Researcher: The target is a lectin from Actinomycetes, possibly a single domain of it.

Target sequence: ATGQISGLGGKCVDVAAGGTANGTAVQLYDCNGTAAQQWSVGGDGTIRALGKCLDVASGGTANGTQVQLWDCNGSAAQQWATPAARDIVNPQADKCLDVTGGSAVNGARLQIWTCTGAANQKWTVTR

Starting minibinder: MLIKKFKYKNKEVVVVRPKDLPDHIFNFRYESDGEPLGVVSYKNGKYKYYGDEDSLKEEVLKVIK

Computed backbone of the complex, before any changes:
Amino acid sequence: ATGQISGLGGKCVDVAAGGTANGTAVQLYDCNGTAAQQWSVGGDGTIRALGKCLDVASGGTANGTQVQLWDCNGSAAQQWATPAARDIVNPQADKCLDVTGGSAVNGARLQIWTCTGAANQKWTVTR
Amino acid sequence: MLIKKFKYKNKEVVVVRPKDLPDHIFNFRYESDGEPLGVVSYKNGKYKYYGDEDSLKEEVLKVIK
């Protein structure tokens, strides 16, 4: 199924400016119904928008590693688990999709961070 | 690459090691509709389950160990 992923402040996971270049920022933004906010959670472990994949930059595992849009390449940087506790986890890093700074401002970058259970790491995924 | 199939709650579950992923990540999903059911990783000699059901965890671990 394809749809929005919403989180902190009722805002959505968003591909910045609807850009499709590799490395395009993924951010929190007001839910607006555009293609930049339409995500498909795949049975192969990917989360896809605009023909590309949600990706941990450079396959990093450290807290604060940025999340971006990148060509789907089958790597562990593009593997996500979406358990019922509303976390989105990158198993390679054992870390959670996280709104940088914990504040629901438009344009806040998404990153991976140690799973804390806090609201900036809780997501509602369309399945 | 498909590793195994097994029945869980009257549905077939497939355990897959995606083709271009490191050896340490196993996805599993219902075969019929592809609904993702979770991931198991193997790191530092330990398996870690990212999913929602302890009984499914036990079945997947039997298959991949």

Modeller: All structures and effects on binding here come from prediction, not from laboratory measurement.

Researcher: What happens when the binder takes I25V and P36I?

Modeller: The modelled interaction gets much weaker, with no reliable placement on the target. In the starting design, binder I25 only grazes target A76, Q79 and Q92, while P36 rests against target G43. Shortening the isoleucine or losing proline's rigidity could be responsible, but this pair doesn't separate them.

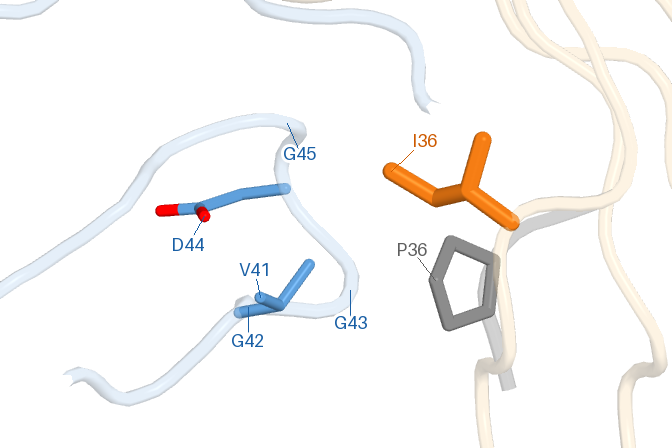
Binder P36I beside target V41 to G45, with the old side chain gray, the new one orange and target residues blue. These views use one predicted model apiece and draw its polar contacts as dashes; only those that persist from model to model count as bonds in the text.

Researcher: How about P18R with N27D?

Modeller: Predicted binding falls sharply, and the pose becomes uncertain. Binder P18, in a loop, hardly reaches the target, but N27, on the third strand, hydrogen-bonds to the target's D44 backbone and Q79. Aspartate cannot donate hydrogen bonds as asparagine does and brings negative charge near D44, although P18R may also contribute.

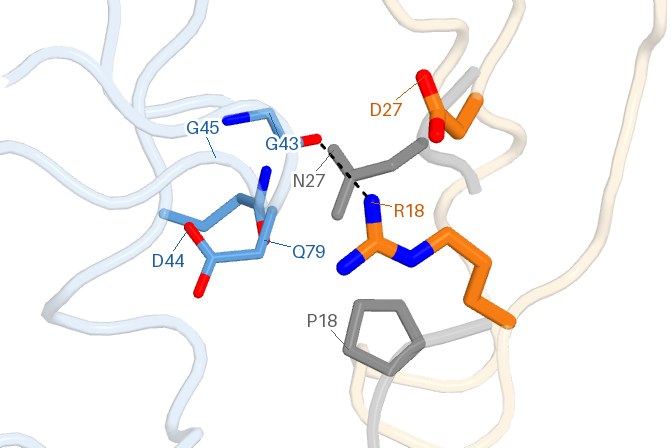
Binder N27D and P18R with target G43, D44, G45 and Q79.

Researcher: And L21A together with G51R?

Modeller: This mutant's modelled interaction is far weaker, with no convincing pose. The binder's loop residue L21 lies against target G74, S75, A76 and Q79, and alanine would cover less of them. G51R puts bulk into a loop that just brushes target P83. Either could matter.

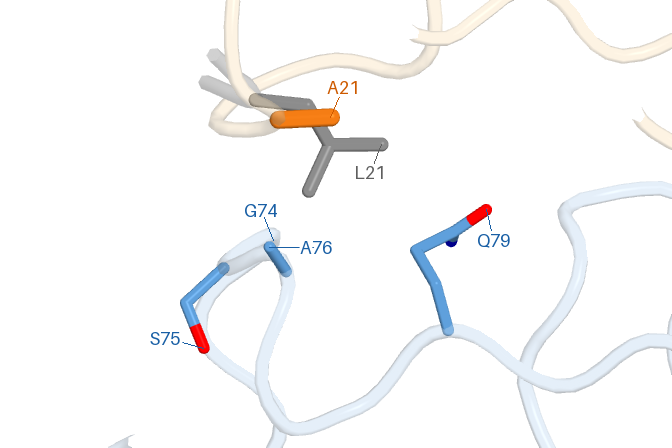
Binder L21A, laid onto the earlier pose, with target G74, S75, A76 and Q79.

Researcher: What does N27E do alone?

Modeller: It greatly weakens the modelled interaction and leaves no dependable pose. Glutamate is longer than asparagine, negatively charged and unable to donate a hydrogen bond, so it probably cannot reproduce the bridge between target D44 and Q79.

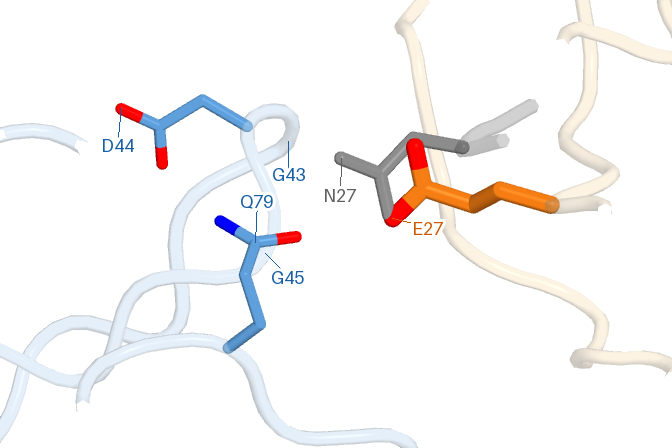
Binder N27E with target G43, D44, G45 and Q79.

Researcher: Suppose the mutations are L21E and D52Q.

Modeller: The modelled interaction stays about level, so the starting design remains the running best. Binder E21 loses the leucine's packing. Binder D52 packs against target P83 and A84 and bonds to the A84 backbone, whereas Q52 bonds to the T82 backbone. Binder I25 also settles against target Q79, so the new contacts may offset the losses.

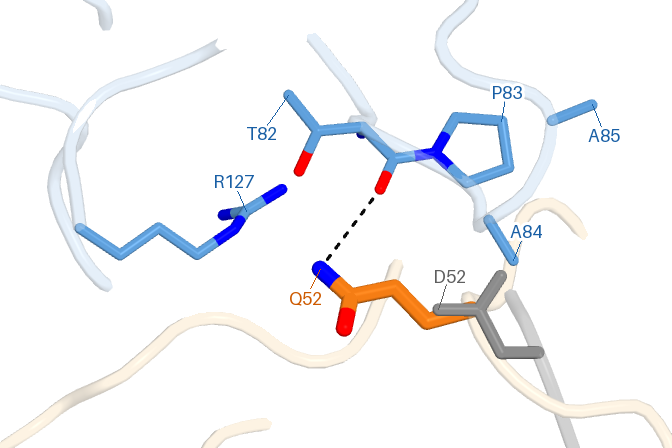
Binder D52Q with target T82 to A85 and R127.

Researcher: What about Y50W?

Modeller: Predicted binding is much weaker, and the binder has no trustworthy position. Its Y50, on the fifth strand, lies on target A81, V89 and P91 and hydrogen-bonds to D94. Tryptophan is bulkier and lacks the hydroxyl, which suggests that this site needs tyrosine's particular shape and polar tip.

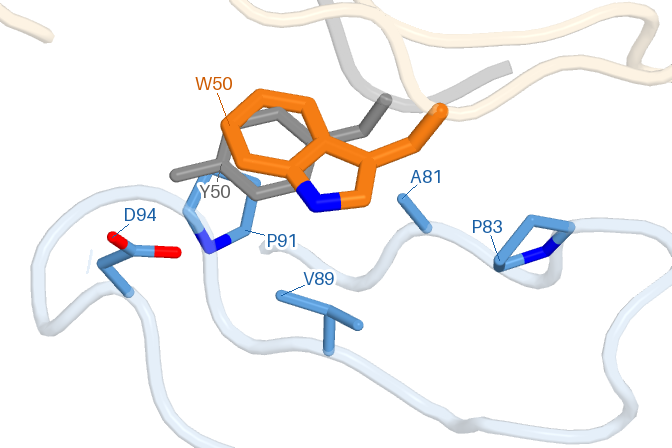
Binder Y50W with target A81, P83, V89, P91 and D94.

Researcher: How does a mutant with G34S, V39M and Y50V fare?

Modeller: Its modelled interaction weakens greatly, without a reliable pose. On the binder's fourth strand, G34 skims target G43 and V39 packs against target A81 and P91. Valine at 50 removes both the ring and the group that bonds to target D94. That is a plausible cause, though the other mutations could add to it.

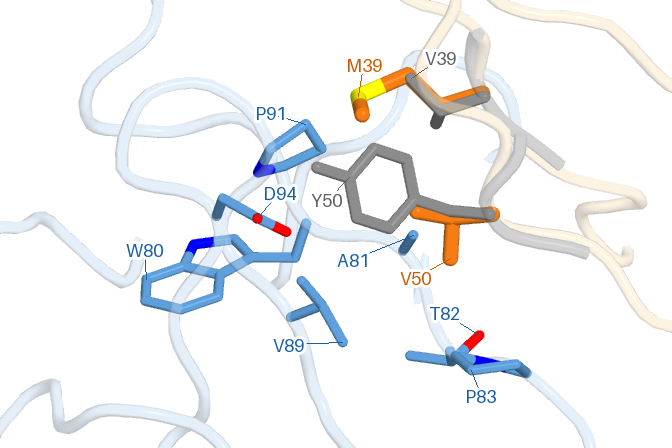
Binder Y50V and V39M, laid onto the earlier pose, with target W80 to P83, V89, P91 and D94.

Researcher: And G34R by itself?

Modeller: There is a large drop in predicted binding, and the placement is uncertain. The binder's glycine makes only glancing contact with target G43, so lost contacts explain little. A long, positively charged side chain may be hard to accommodate beside that target loop.

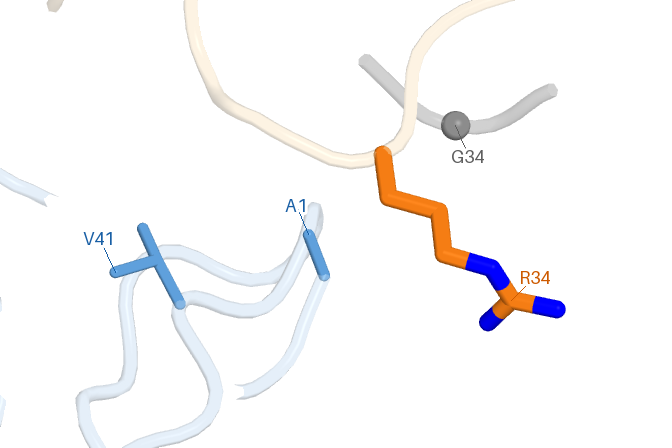
Binder G34R with target A1 and V41.

Researcher: What comes of K43L, K48E and Y50H?

Modeller: A far weaker modelled interaction, with no credible pose. Binder K43 hydrogen-bonds to the backbone of target P91 and Q92, which leucine's side chain cannot do. Binder K48 forms a salt bridge with target D94, which glutamate would tend to repel. Histidine at 50 has less reach than tyrosine. Any of these could account for the loss.

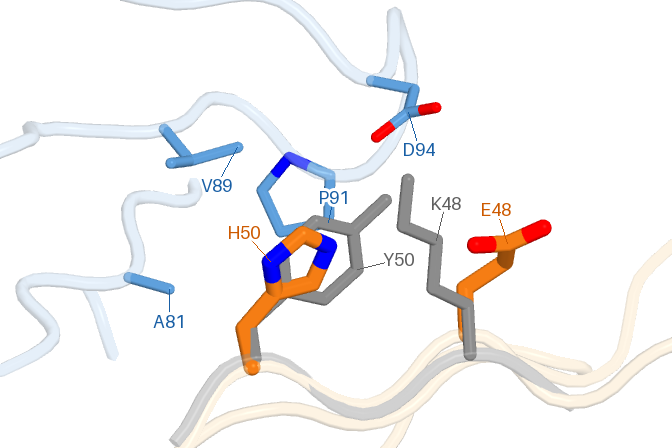
Binder Y50H and K48E, laid onto the earlier pose, with target A81, V89, P91 and D94.

Researcher: What if L21N is paired with N27K?

Modeller: The modelled interaction becomes much weaker and the pose is unresolved. Asparagine at binder position 21 offers less greasy surface to the target's G74 to A76 loop. Lysine at 27 is probably too long to bridge target D44 and Q79. Since an earlier mutant tolerates a polar residue at 21, N27K is the likelier cause.

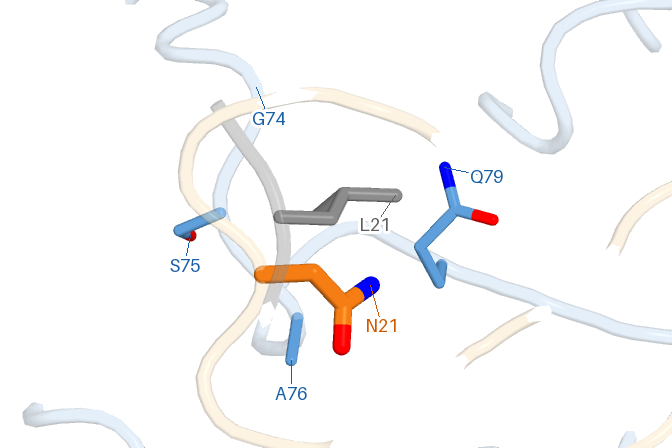
Binder L21N, laid onto the earlier pose, with target G74, S75, A76 and Q79.

Researcher: What is the effect of V39I?

Modeller: The modelled interaction gets stronger, and this mutant becomes the running best. Binder I39 packs against the same target residues as the valine, A81 and P91. Its extra carbon presumably fills that nonpolar patch more snugly while keeping a branched shape suited to a strand.

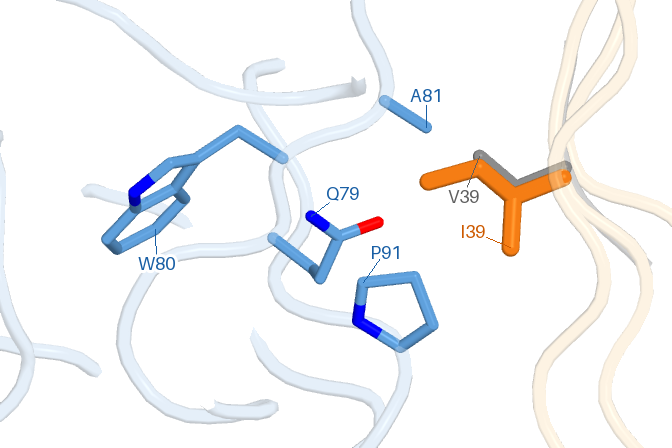
Binder V39I with target Q79, W80, A81 and P91.

Researcher: On that background, what does I25W do?

Modeller: It makes the modelled interaction much stronger and is carried forward. In the V39I design, binder I25 packs only against target Q92, while W25 spans A76, Q79, P91 and Q92. The broad ring seems to bridge target loops that isoleucine cannot cover together. Elsewhere, binder G34 gains a backbone-to-backbone hydrogen bond with target G43 and binder P36 gains packing on target V41 and G42, though binder D52 leaves target P83.

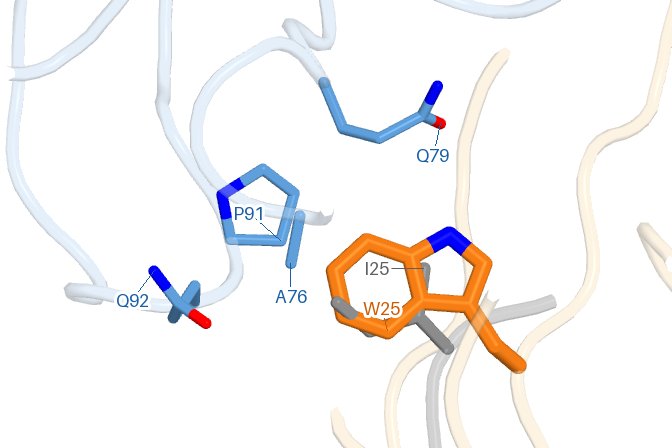
Binder I25W with target A76, Q79, P91 and Q92.

Researcher: How about adding G34D and S41V?

Modeller: Predicted binding strengthens, so both join the running best. Binder D34 keeps the backbone pairing with target G43 and adds a hydrogen bond to that backbone, which a short carboxylate can accept. Binder position 41 only brushes target P91, before and after. Binder K43 picks up a bond to the P91 backbone and D52 returns to P83, while R29 loses its bond to target G43. Aspartate offers the clearer explanation, but its effect isn't isolated.

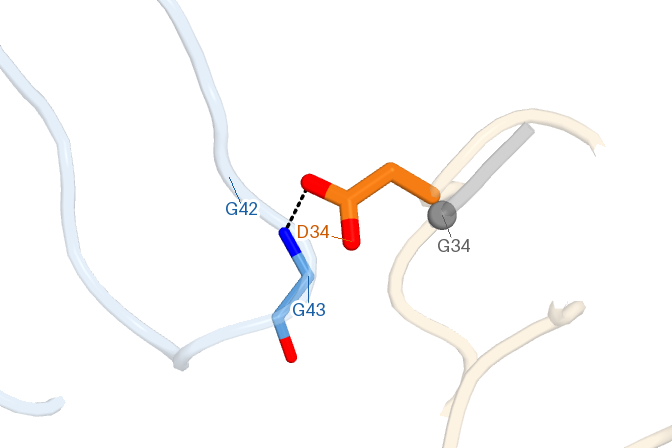
Binder G34D with target G42 and G43.

Researcher: And L21M with D52Y?

Modeller: The modelled interaction weakens, and neither is kept. Binder M21 touches target S75, A76 and Q79 just as leucine does. Binder Y52 packs against target P83 and R127 but gives up the aspartate's packing and backbone bond at A84. That loss may be the cost, although methionine could also fit less well.

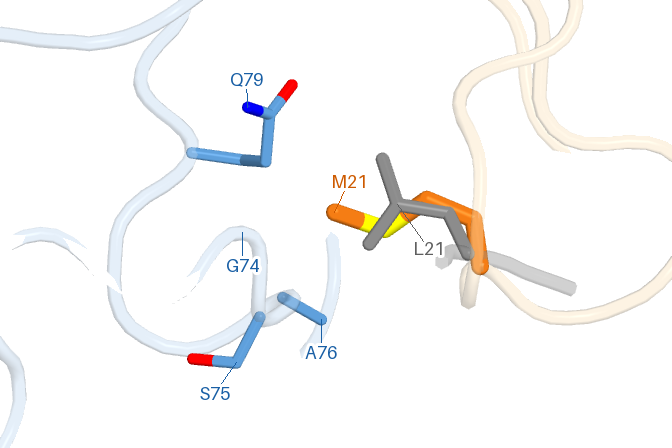
Binder L21M with target G74, S75, A76 and Q79.

Researcher: What does N27A give?

Modeller: A much weaker modelled interaction, with no settled pose. Alanine adds neither charge nor bulk, so the loss points to the binder asparagine's own hydrogen bonds with target D44 and Q79. That reading also fits the mutants carrying aspartate, glutamate or lysine here.

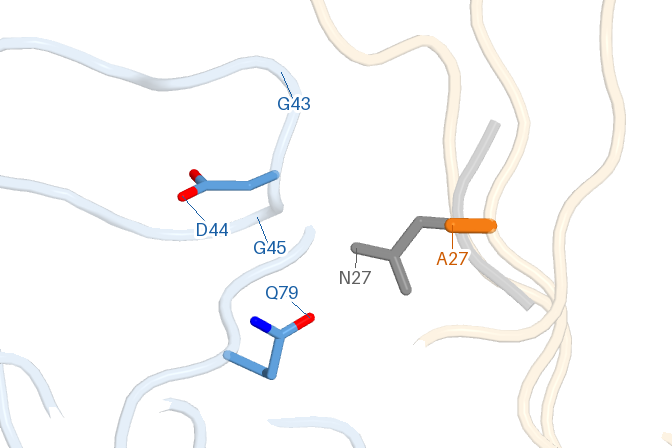
Binder N27A with target G43, D44, G45 and Q79.

Researcher: What about R29F, E35Y and K65R together?

Modeller: The modelled interaction grows stronger, making this the running best. Binder F29 packs against target G43 as the arginine does, and a flat ring may suit that exposed backbone. Binder Y35 reaches target R127, where glutamate has no lasting contact. Position 65 stays off the interface. Binder W25 gains a hydrogen bond to target Q79 and D34 packs on G42, while P36 leaves target G43 and D52 leaves P83. The credit can't be assigned to one mutation.

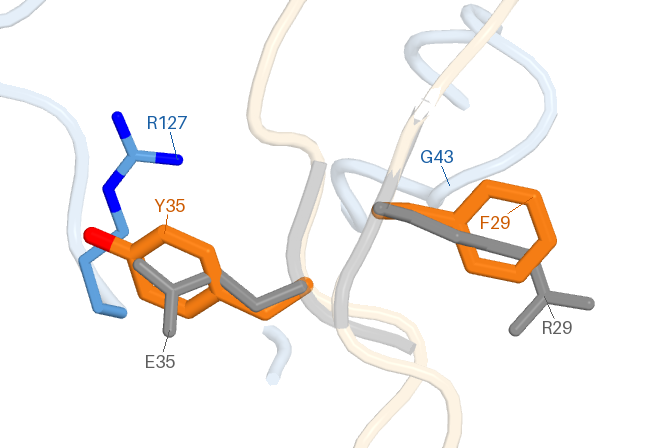
Binder R29F and E35Y with target G43 and R127.

Researcher: How do D34E, K43G and K48L turn out?

Modeller: They weaken the modelled interaction and are dropped. Binder E34 retains the backbone pairing with target G43 but loses the additional bond and the packing on G42. Glycine at binder position 43 abandons the target's P91 and Q92 backbone, and leucine at 48 ends the salt bridge to D94. The loss may well be shared.

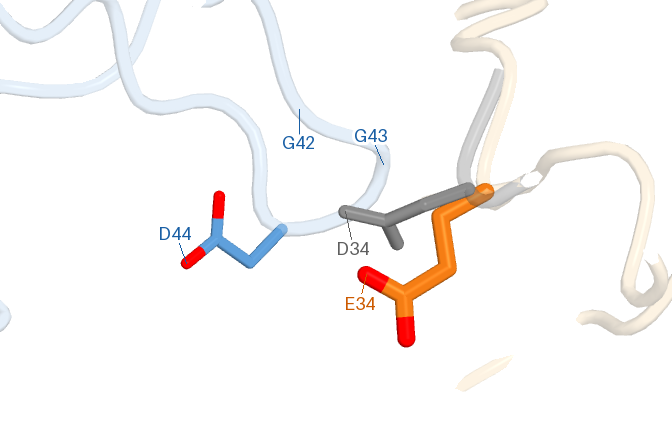
Binder D34E with target G42, G43 and D44.

Researcher: And the combination of D34T, I39V and K48Q?

Modeller: Predicted binding is weaker, so the running best stands. Binder T34 holds only the backbone pairing with target G43. V39 still touches target A81 and P91 but undoes an earlier gain, and neutral Q48 scarcely reaches target D94. Binder D52 also loses its hold on target A84. Each mutation could contribute.

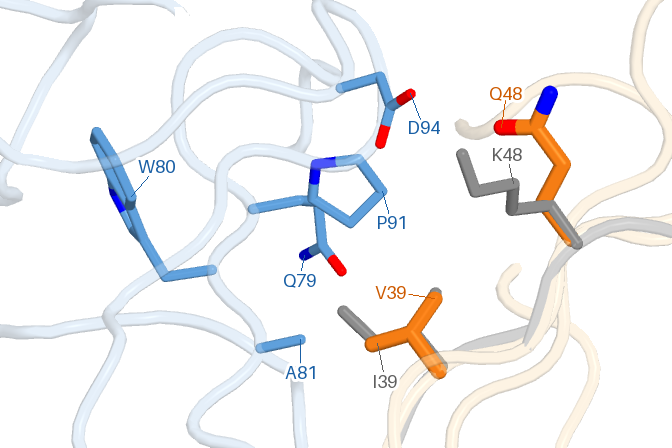
Binder I39V and K48Q with target Q79, W80, A81, P91 and D94.

Researcher: What happens with L21K, W25Q and D34G?

Modeller: The modelled interaction gets far weaker, and the mutant is set aside. Binder K21 touches only target Q79. Q25 still bonds to and packs against Q79 but no longer covers A76, P91 or Q92. G34 keeps just its backbone pairing, and binder K43 loses its bond to target P91. Given tryptophan's earlier effect, its removal is probably a major factor.

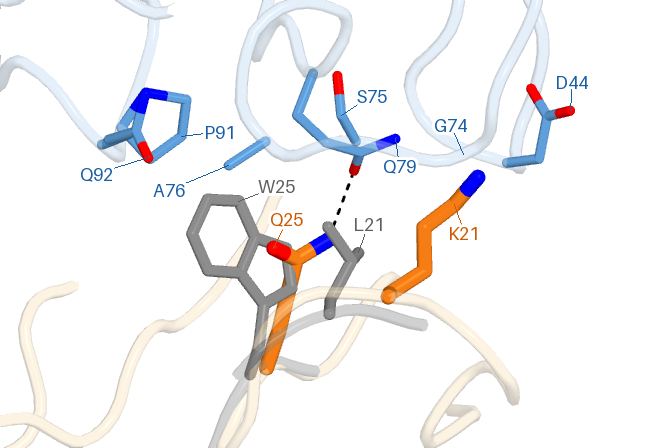
Binder W25Q and L21K with target D44, G74 to A76, Q79, P91 and Q92.

Researcher: Which design is best overall?

Modeller: The one carrying I25W, R29F, G34D, E35Y, V39I, S41V and K65R. Its modelled interaction is much stronger than the starting design's, and its interface is predicted with confidence.

Final sequence: MLIKKFKYKNKEVVVVRPKDLPDHWFNFFYESDDYPLGIVVYKNGKYKYYGDEDSLKEEVLKVIR

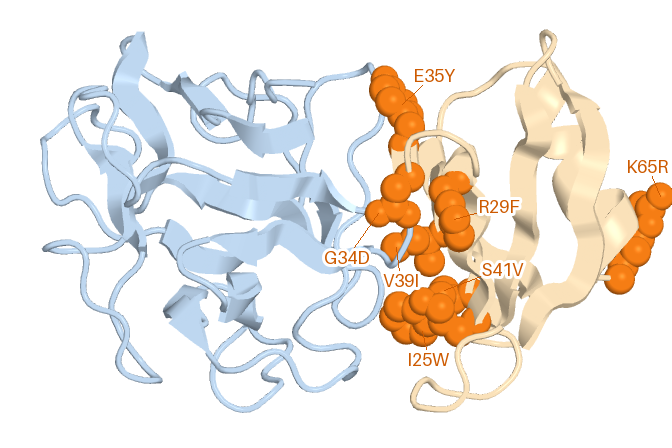
The whole final complex, with the target pale blue, the binder pale orange and the side chains that differ from the start as orange spheres.

Researcher: So what does this target want from a binder?

Modeller: The predictions favor close nonpolar cover combined with precisely placed hydrogen bonds. Single mutations give the firmest evidence, and they support four binder positions: tryptophan at 25 spanning target A76, Q79, P91 and Q92; asparagine at 27 bridging D44 and Q79; isoleucine at 39 on A81 and P91; and tyrosine at 50 lying over A81, V89 and P91 while bonding to D94.

Combined mutations give more tentative support to a short aspartate at binder position 34 against target G42 and G43, aromatic rings at 29 and 35 facing G43 and R127, and lysines at 43 and 48 for the P91 and Q92 backbone and the D94 carboxylate. Binder L21, P36 and D52 add contacts, though 21 and 52 tolerate at least one joint replacement.

The predictions argue against replacing binder N27 or Y50, even with a related residue, putting arginine at 34, shrinking the side chains at 25 or 39, or removing the positive charge that faces target D94.